Mutation of a nanobody against a bacterial nucleotidyltransferase domain-containing protein

Target sequence: MISDDIREELINGLREILSEKLDSIILYGSFARGDATSESDVDIALIINTSLNDDMRNAFLHWNALMDLKYEKVFSIVDIEREQIDKWGSVLPFYKNVKNEGIVLWKAA

Starting nanobody sequence: QLQLVESGGGLVQAGGSLRLSCTASGSSNMMGWFRQGPGKEREFVAVILVLSGNTYYVDSVKGRFTISRDNAKNTLYLQMNSLKSEDTAVYYCAAFRATLDDDRFYWGKGTRVTVSS

Co-folded model of the target and the binder:
Amino acid sequence: MISDDIREELINGLREILSEKLDSIILYGSFARGDATSESDVDIALIINTSLNDDMRNAFLHWNALMDLKYEKVFSIVDIEREQIDKWGSVLPFYKNVKNEGIVLWKAA
Amino acid sequence: QLQLVESGGGLVQAGGSLRLSCTASGSSNMMGWFRQGPGKEREFVAVILVLSGNTYYVDSVKGRFTISRDNAKNTLYLQMNSLKSEDTAVYYCAAFRATLDDDRFYWGKGTRVTVSS
């Protein structure tokens, strides 16, 4: 199980790095279903307002790797453009799973 | 345009200490230090998230280096203790700034650190 402090650090880091481009942070997969083990990845979907340019993606990926190292855990974080999940969320299996089992950890106002 | 100016580099004996400073001309989301030794690629040293204050380090400097920031002075610091010859490098201040128009990294010109045995 991931402590509330680690989850808060993850959420705050994502918000600081992605800034105005971040719409929401969604937990999915085994942690959202409640069947995670000590070996389970933490699966996170980020809903973004627009695509990330190279520098922002590099900043995010670098920080993600530092979180993995710090906590000896895999934070599997994928970004999804809001327009794509709005358009395909009831059709494509991955988007459907995120919408159906996802737990919103944070949402922009 | 964000400008970063490093200072504090120099020649120091192994086991000694040095404090690097980096003054930024504006705000950023994340600030850090990278270094490039002779004949090597630039490598990550330490980073701080500006709002939360969370810090992260490469393993080789943990326990010896401390990154910090003075918000009032808009200045980033790297306190380097227990220096080793392998810490010899040009140290670069870096900042990531996300705006509506400009998500990019900015780099200083670097400050030289030489650790003699």
């Amino acid at each position: 199980m991931i402590s509330d402090d680690i989850r808060e650090e993850l959420i705050n880091g994502l918000r600081e790095i992605l800034s105005e481009k971040l719409d929401s942070i969604i937990l999915y997969g085994s942690f959202a279903r409640g069947d995670a083990t000590s070996e389970s990845d933490v699966d996170i979907a980020l809903i973004i307002n627009t695509s990330l340019n190279d520098d922002m993606r590099n900043a995010f990926l670098h920080w993600n790797a530092l979180m993995d190292l710090k906590y000896e855990k895999v934070f599997s974080i994928v970004d999804i453009e809001r327009e794509q999940i709005d358009k395909w969320g009831s059709v494509l299996p991955f988007y459907k799973n995120v919408k159906n089992e996802g737990i919103v950890l944070w949402k922009a106002a | 345009q964000l400008q970063l100016v490093e200072s504090g580099g120099g020649l120091v004996q192994a086991g000694g200490s040095l404090r690097l400073s980096c003054t930024a001309s504006g705000s950023s989301n994340m600030m850090g230090w990278f270094r490039q030794g002779p004949g090597k690629e630039r490598e990550f040293v330490a980073v701080i998230l500006v709002l939360s204050g969370n810090t992260y380090y490469v393993d080789s400097v943990k326990g010896r280096f401390t990154i910090s920031r003075d918000n009032a002075k808009n200045t980033l610091y790297l306190q380097m203790n227990s220096l080793k010859s392998e810490d010899t490098a040009v140290y670069y201040c870096a900042a990531f700034r996300a705006t509506l128009d400009d998500d990019r990294f900015y780099w200083g010109k670097g400050t030289r650190v030489t650790v003699s045995s």

The site on this nucleotidyltransferase domain-containing protein spanned two helical stretches, one carrying E9, E16 and I17 and the other running from D55 to K70, along with loop residues E20, K21 and N53. In the starting model, binder residues 49 to 52 gathered around target E16, binder Y56 lay against target W63, L66, M67 and K70, and binder F96 reached both stretches.

All structures and binding effects described here were predicted computationally, and none was measured. Residues are numbered sequentially along each chain, not by an antibody scheme. Each variant was made by mutating the incumbent, the best binder up to that point.

Variant 1. T55→D gave stronger predicted binding and became the incumbent. Binder position 55 sat at the edge of the interface, where threonine and aspartate alike only grazed target K70. A negative charge near that lysine may have been favorable, although the contacts themselves showed no difference.

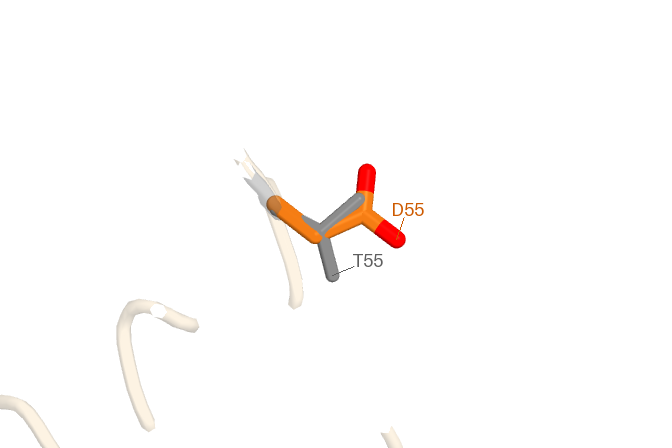
Close-up of T55→D, with the old side chain gray and the new one orange; target residues, blue in close-ups, are too distant to be drawn here. Only one of the repeated predictions is pictured each time, with dashes for its possible hydrogen bonds; the discussion ignores those that don't recur across predictions.

Variant 2. S52→N made predicted binding much weaker and was dropped. Binder S52 had hydrogen-bonded to target E16 through both its backbone and its side chain. The asparagine variant could not be placed reliably on the target. Possibly the longer amide did not fit where the short hydroxyl had met the glutamate.

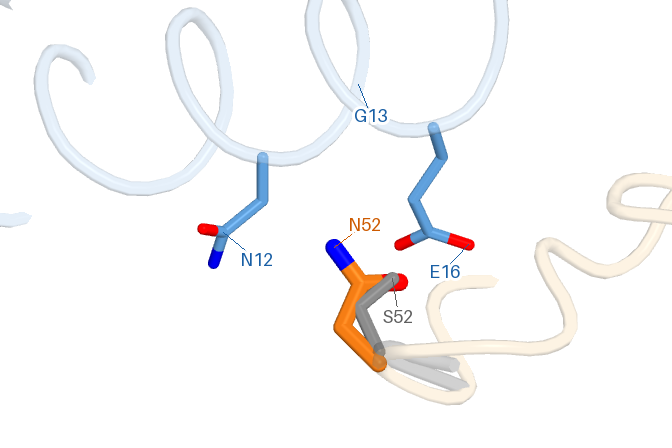
S52→N, overlaid on the earlier design's pose, with target N12, G13 and E16.

Variant 3. With A98→F, predicted binding was far weaker, so alanine stayed. Binder A98 had made only glancing contact with target I17, S19 and M56, whereas phenylalanine pressed against target S19, E20, K21 and M56. The added contact may have amounted to crowding, with a large nonpolar ring pushed into a polar, charged loop.

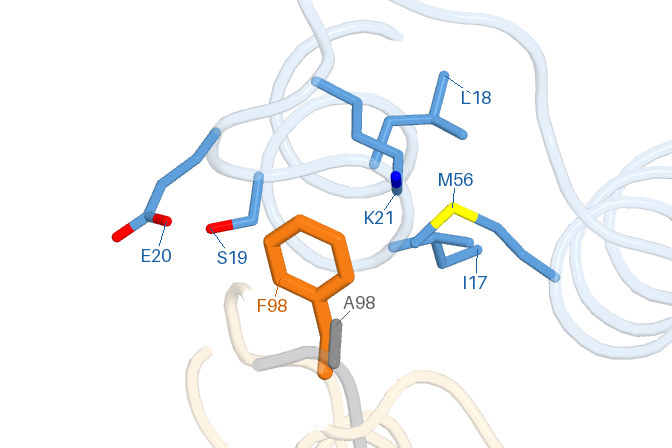
A98→F beside target residues I17 to K21 and M56.

Variant 4. Y56→P weakened predicted binding sharply and was discarded. Binder Y56 had hydrogen-bonded to target E9 and W63 while resting on W63, L66, M67 and K70, a mixed surface well suited to an aromatic ring with a polar tip. No dependable model of the complex emerged with proline. Loss of the ring and hydroxyl was a likely cause, though proline could also have distorted the backbone.

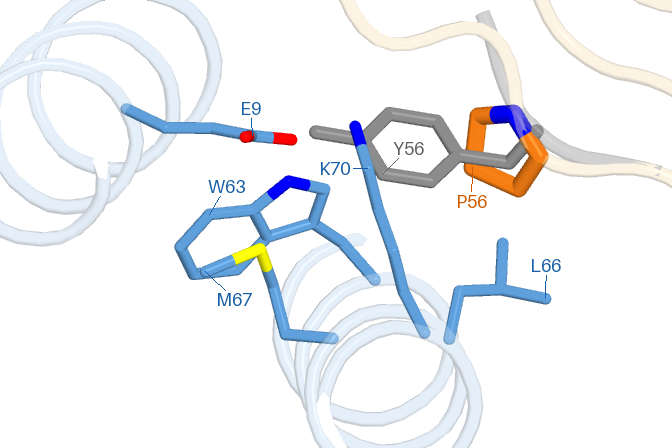
Y56→P, overlaid on the earlier design's pose, with target E9, W63, L66, M67 and K70.

Variant 5. D103→S strengthened predicted binding and joined T55→D in the incumbent. Binder D103 had formed a salt bridge with target K21. Serine gave that up but kept the backbone hydrogen bond to target N53 and the packing against target M56. One reading was that the salt bridge had not repaid the cost of holding a charge beside a nonpolar methionine.

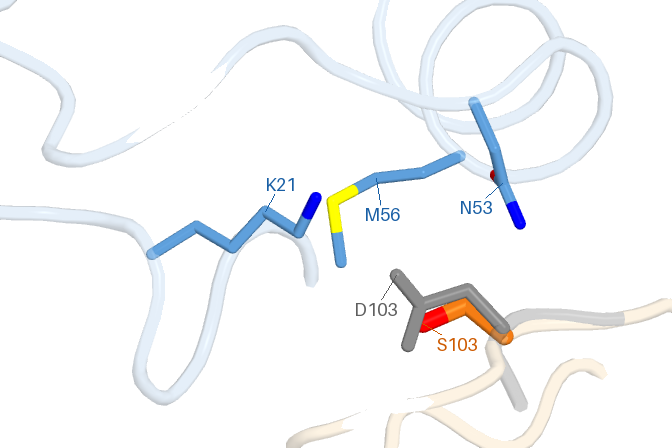
D103→S with target K21, N53 and M56.

Variant 6. V47→W and F105→Y together produced stronger predicted binding, and both were carried forward. Binder V47 had scarcely reached target L66, while the larger tryptophan lay against target H62 and hydrogen-bonded to it. Binder Y105 kept the phenylalanine's backbone hydrogen bond to target D55 and its packing against target D55 and A59. It added packing and a hydrogen bond with target N58, plus a hydrogen bond to the backbone of A59. Elsewhere, binder M30 lost contact with target A59. Both new side chains combined an aromatic surface with a polar group, but the gain could not be assigned to either alone.

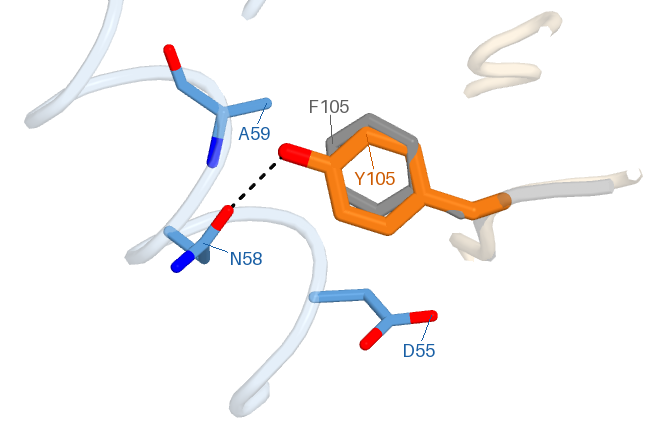
F105→Y with target D55, N58 and A59.

Variant 7. After W47→H and N54→K, predicted binding was much weaker, and neither was kept. Binder H47 still touched target H62 but lacked the hydrogen bond. Binder K54 rested against target E9 as asparagine had, forming no salt bridge despite the opposite charges. Binder D55 lost a backbone hydrogen bond to target K70 that the incumbent had by then acquired, binder Y105 lost its hold on target N58, and binder R104 gained packing against target D55. Either mutation could have driven these scattered changes.

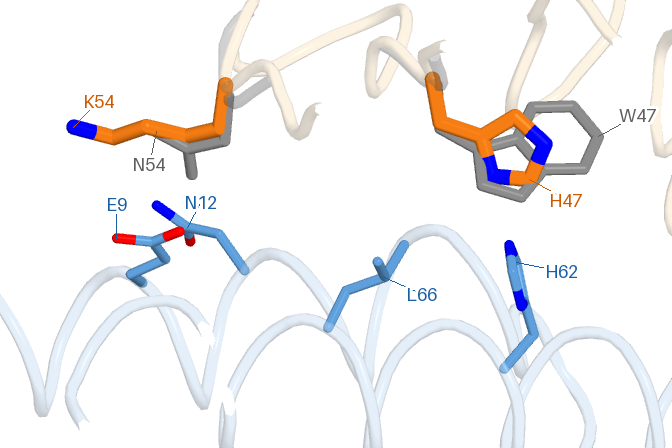
W47→H and N54→K with target E9, N12, H62 and L66.

Variant 8. N54→S left predicted binding far weaker than the incumbent's and was rejected. Both side chains lay against target E9, so the contacts did not explain the result. It did show that binder position 54 was sensitive on its own, a reason not to blame the previous outcome on histidine alone.

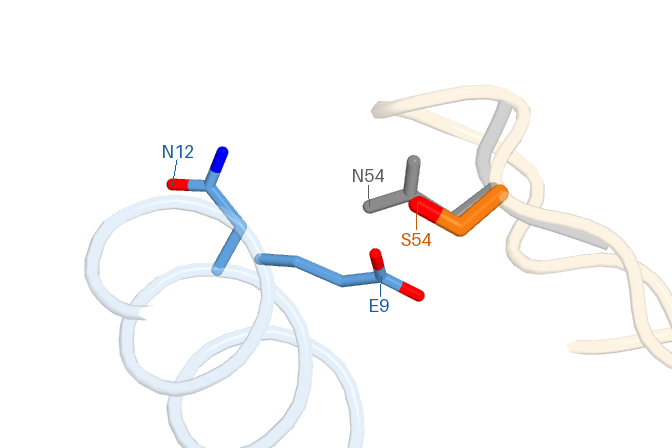
N54→S with target E9 and N12.

Variant 9. Pairing N29→H with S103→Y greatly weakened predicted binding, and the incumbent stood. Binder N29 had hydrogen-bonded to the backbone of target E16, and binder S103 had contacted target N53 and M56. The variant had no trustworthy placement from which to read new contacts. Both replacements were bulkier, so crowding at either position was plausible.

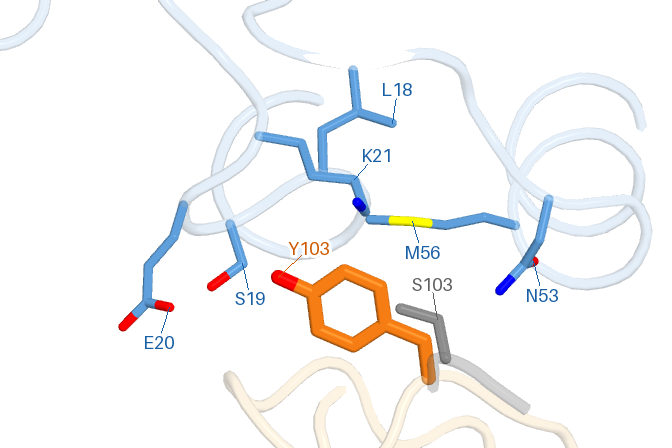
S103→Y with target L18 to K21, N53 and M56.

Variant 10. L100→Y left predicted binding essentially unchanged, and leucine was retained. Either side chain leaned on target E20. This binder position seemed to have room for a ring, but the tyrosine hydroxyl found no hydrogen-bond partner on the target.

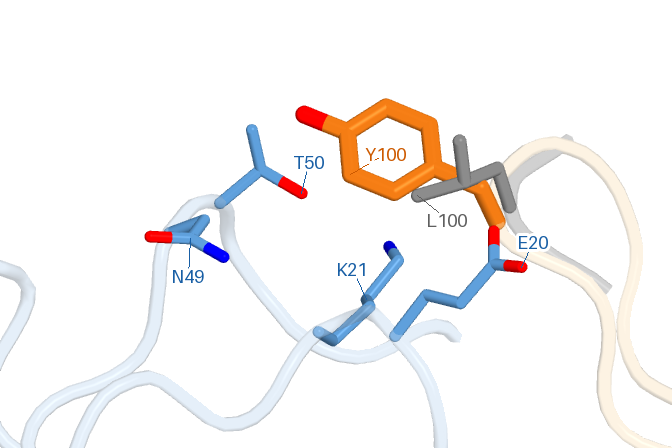
L100→Y with target E20, K21, N49 and T50.

Variant 11. F96→K with Y105→L gave much weaker predicted binding, and the pair was set aside. Binder F96 had covered target I17, D55, M56 and A59, next to the patch held by binder Y105. The new complex could not be modelled with confidence. Lysine would have brought a charge onto a largely nonpolar surface, and leucine lacked the tyrosine's ring and hydroxyl, but their effects were not separated.

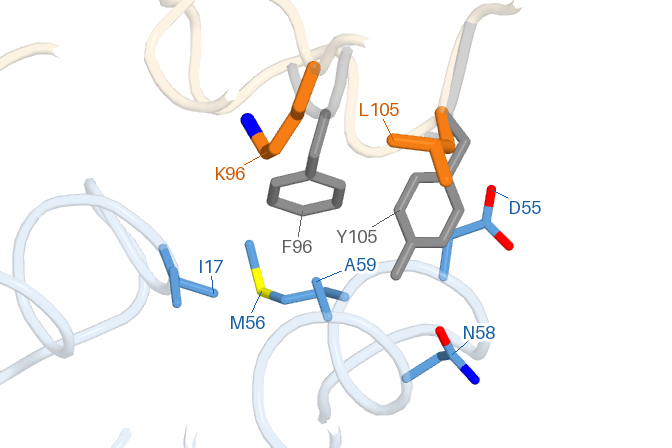
F96→K and Y105→L, overlaid on the earlier design's pose, with target I17, D55, M56, N58 and A59.

Variant 12. With R104→A, predicted binding became far weaker, so arginine remained. Neither residue did more than brush target D55. Elsewhere, binder W47 lost its hydrogen bond to target H62 and gained contact with target L66, binder L49 left target I17, and binder Y105 lost its hydrogen bond to target N58. The arginine may have acted indirectly, by shaping its loop or by offering positive charge near the target's aspartate.

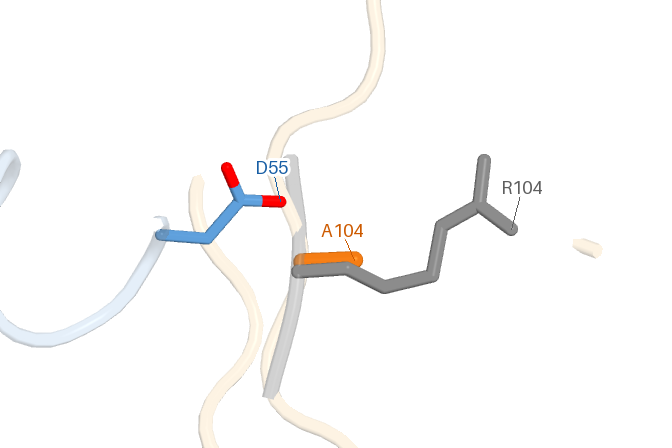
R104→A with target D55.

Variant 13. S103→Q weakened predicted binding by a wide margin and was not adopted. Glutamine preserved the contacts with target N53 and M56, and binder A98 gained a backbone hydrogen bond to target S19. However, binder L49 and F96 both came away from target I17, and binder W47 exchanged its hydrogen bond to target H62 for packing against L66. The longer side chain may have shifted how the nanobody sat.

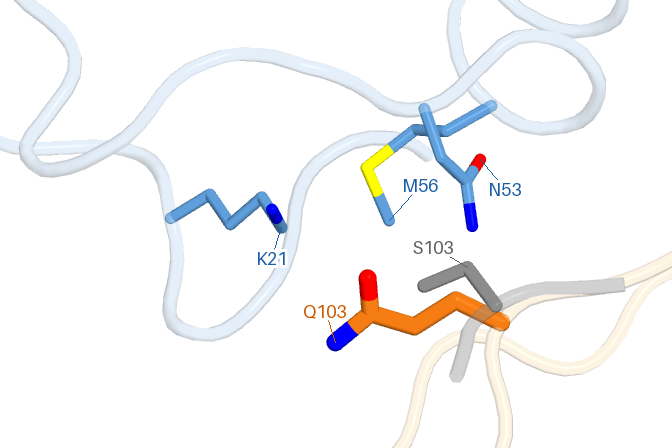
S103→Q with target K21, N53 and M56.

Variant 14. Y105→A resulted in much weaker predicted binding, and tyrosine was kept. Alanine held the backbone hydrogen bond to target D55 but lost the packing against target D55, N58 and A59 and the hydrogen bonds to the latter two. A new contact between binder F34 and target H62 did not compensate. This suggested that the side chain supplied much of the position's value.

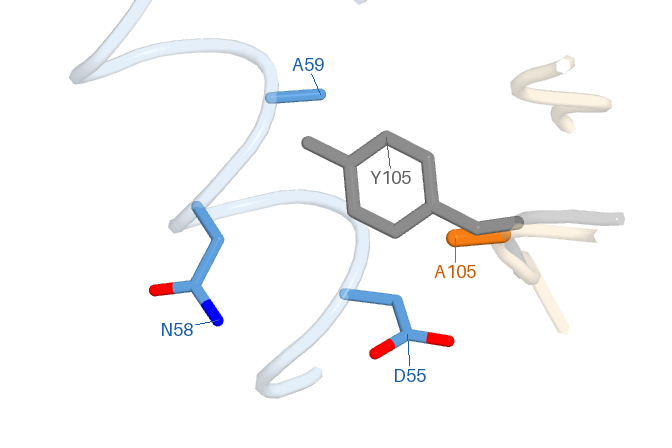
Y105→A with target D55, N58 and A59.

Variant 15. For A98→L, predicted binding was far weaker, leaving the incumbent in place. Leucine settled against target S19 and M56, which alanine had only skimmed. Binder W47 gained contact with target L66 but lost its hydrogen bond to H62, binder L49 moved from target I17 to W63, and binder F96 also lost I17. Together with A98→F, this implied that bulk at position 98 interfered with the fit.

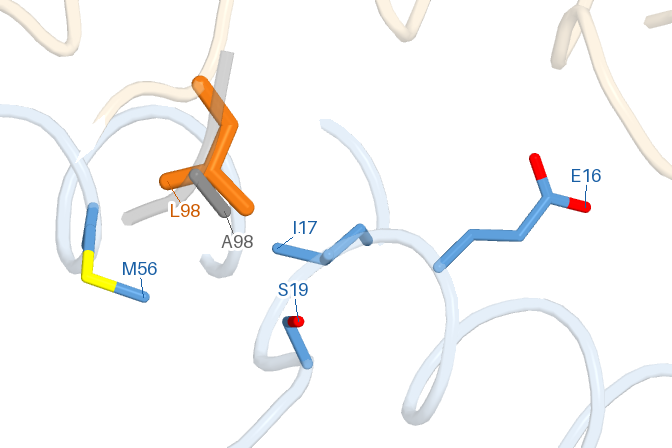
A98→L with target E16, I17, S19 and M56.

Variant 16. S103→G made predicted binding much weaker, and serine stayed. Glycine kept the backbone hydrogen bond to target N53 but no longer packed against target M56. Binder D101 gained a backbone hydrogen bond to target K21, and binder D102 met target N53. Farther off, binder W47 moved from target H62 to L66, and binder L49 lost target I17. Removing the side chain probably both cost packing and loosened the loop.

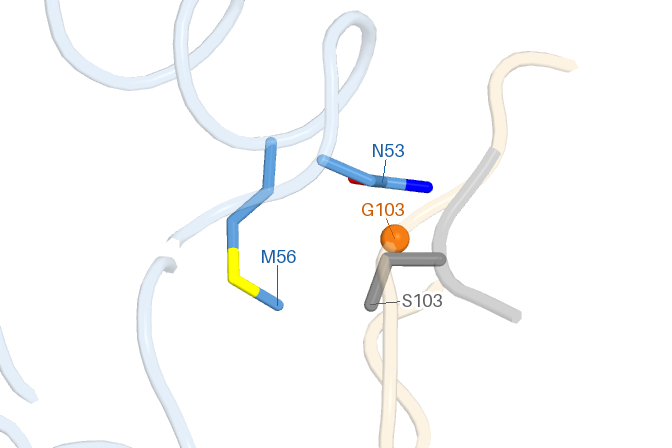
S103→G with target N53 and M56.

Variant 17. L51→K led to far weaker predicted binding and was not carried forward. Like leucine, lysine lay against target E16 and hydrogen-bonded to it through the backbone, but no salt bridge appeared. Binder W47 again traded target H62 for L66, and binder L49 lost target I17. The local contacts offered no explanation, though the wider changes hinted at a shifted fit.

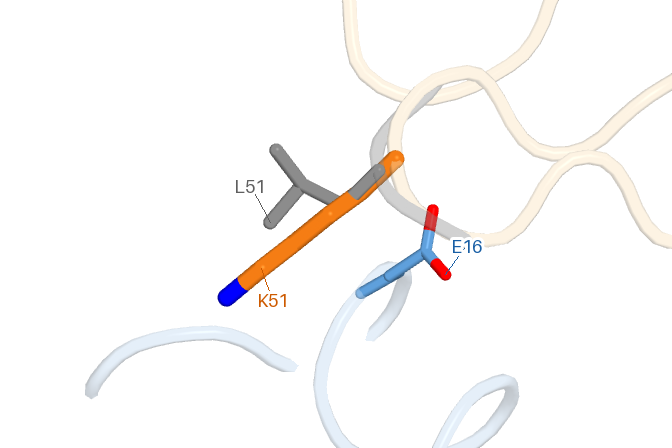
L51→K with target E16.

The best design overall was variant 6, which carried V47→W, T55→D, D103→S and F105→Y. Its predicted binding was much stronger than that of the starting nanobody, and its interface was modelled with confidence.

Final nanobody sequence: QLQLVESGGGLVQAGGSLRLSCTASGSSNMMGWFRQGPGKEREFVAWILVLSGNDYYVDSVKGRFTISRDNAKNTLYLQMNSLKSEDTAVYYCAAFRATLDDSRYYWGKGTRVTVSS

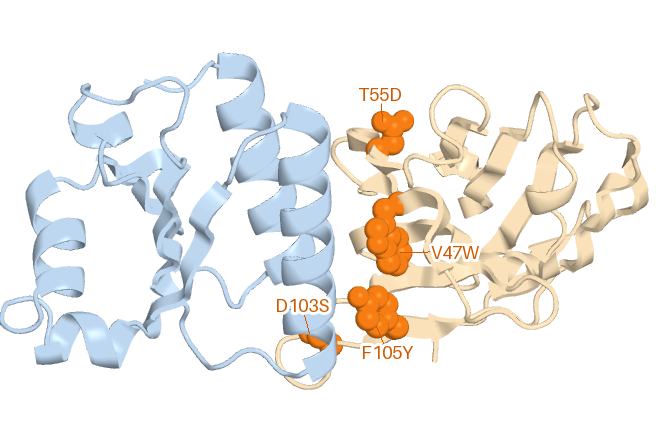
The whole final complex, with the target pale blue, the binder pale orange and the side chains that differ from the start shown as orange spheres.

Against this target, the predictions favored aromatic side chains along the helical stretch from D55 to K70. Binder F96 covered the mostly nonpolar patch around target I17, M56 and A59, and binder F44 lay on target H62 and L66. Rings able to hydrogen-bond suited the more polar spots: binder Y56 at target E9 and W63, binder Y105 at target N58 and A59, and binder W47 at target H62, although the tryptophan was never tested alone. On the other helical stretch, binder N29 and V50 to S52 held target E16 through hydrogen bonds, with serine preferred to asparagine at 52.

Around that core, the predictions favored a binder with a small alanine at 98, a small uncharged serine at 103 and aspartate at 55, and with L51, N54 and R104 retained. Position 100 accepted leucine or tyrosine. They disfavored bulk at 98, glutamine or glycine at 103, removal of the ring at 56 or 105, and lysine at 51 despite the neighboring target glutamate. Several variants with much weaker predicted binding lost both the hydrogen bond from binder W47 to target H62 and the packing of binder L49 against target I17, so those contacts appeared worth preserving even when a mutation lay elsewhere.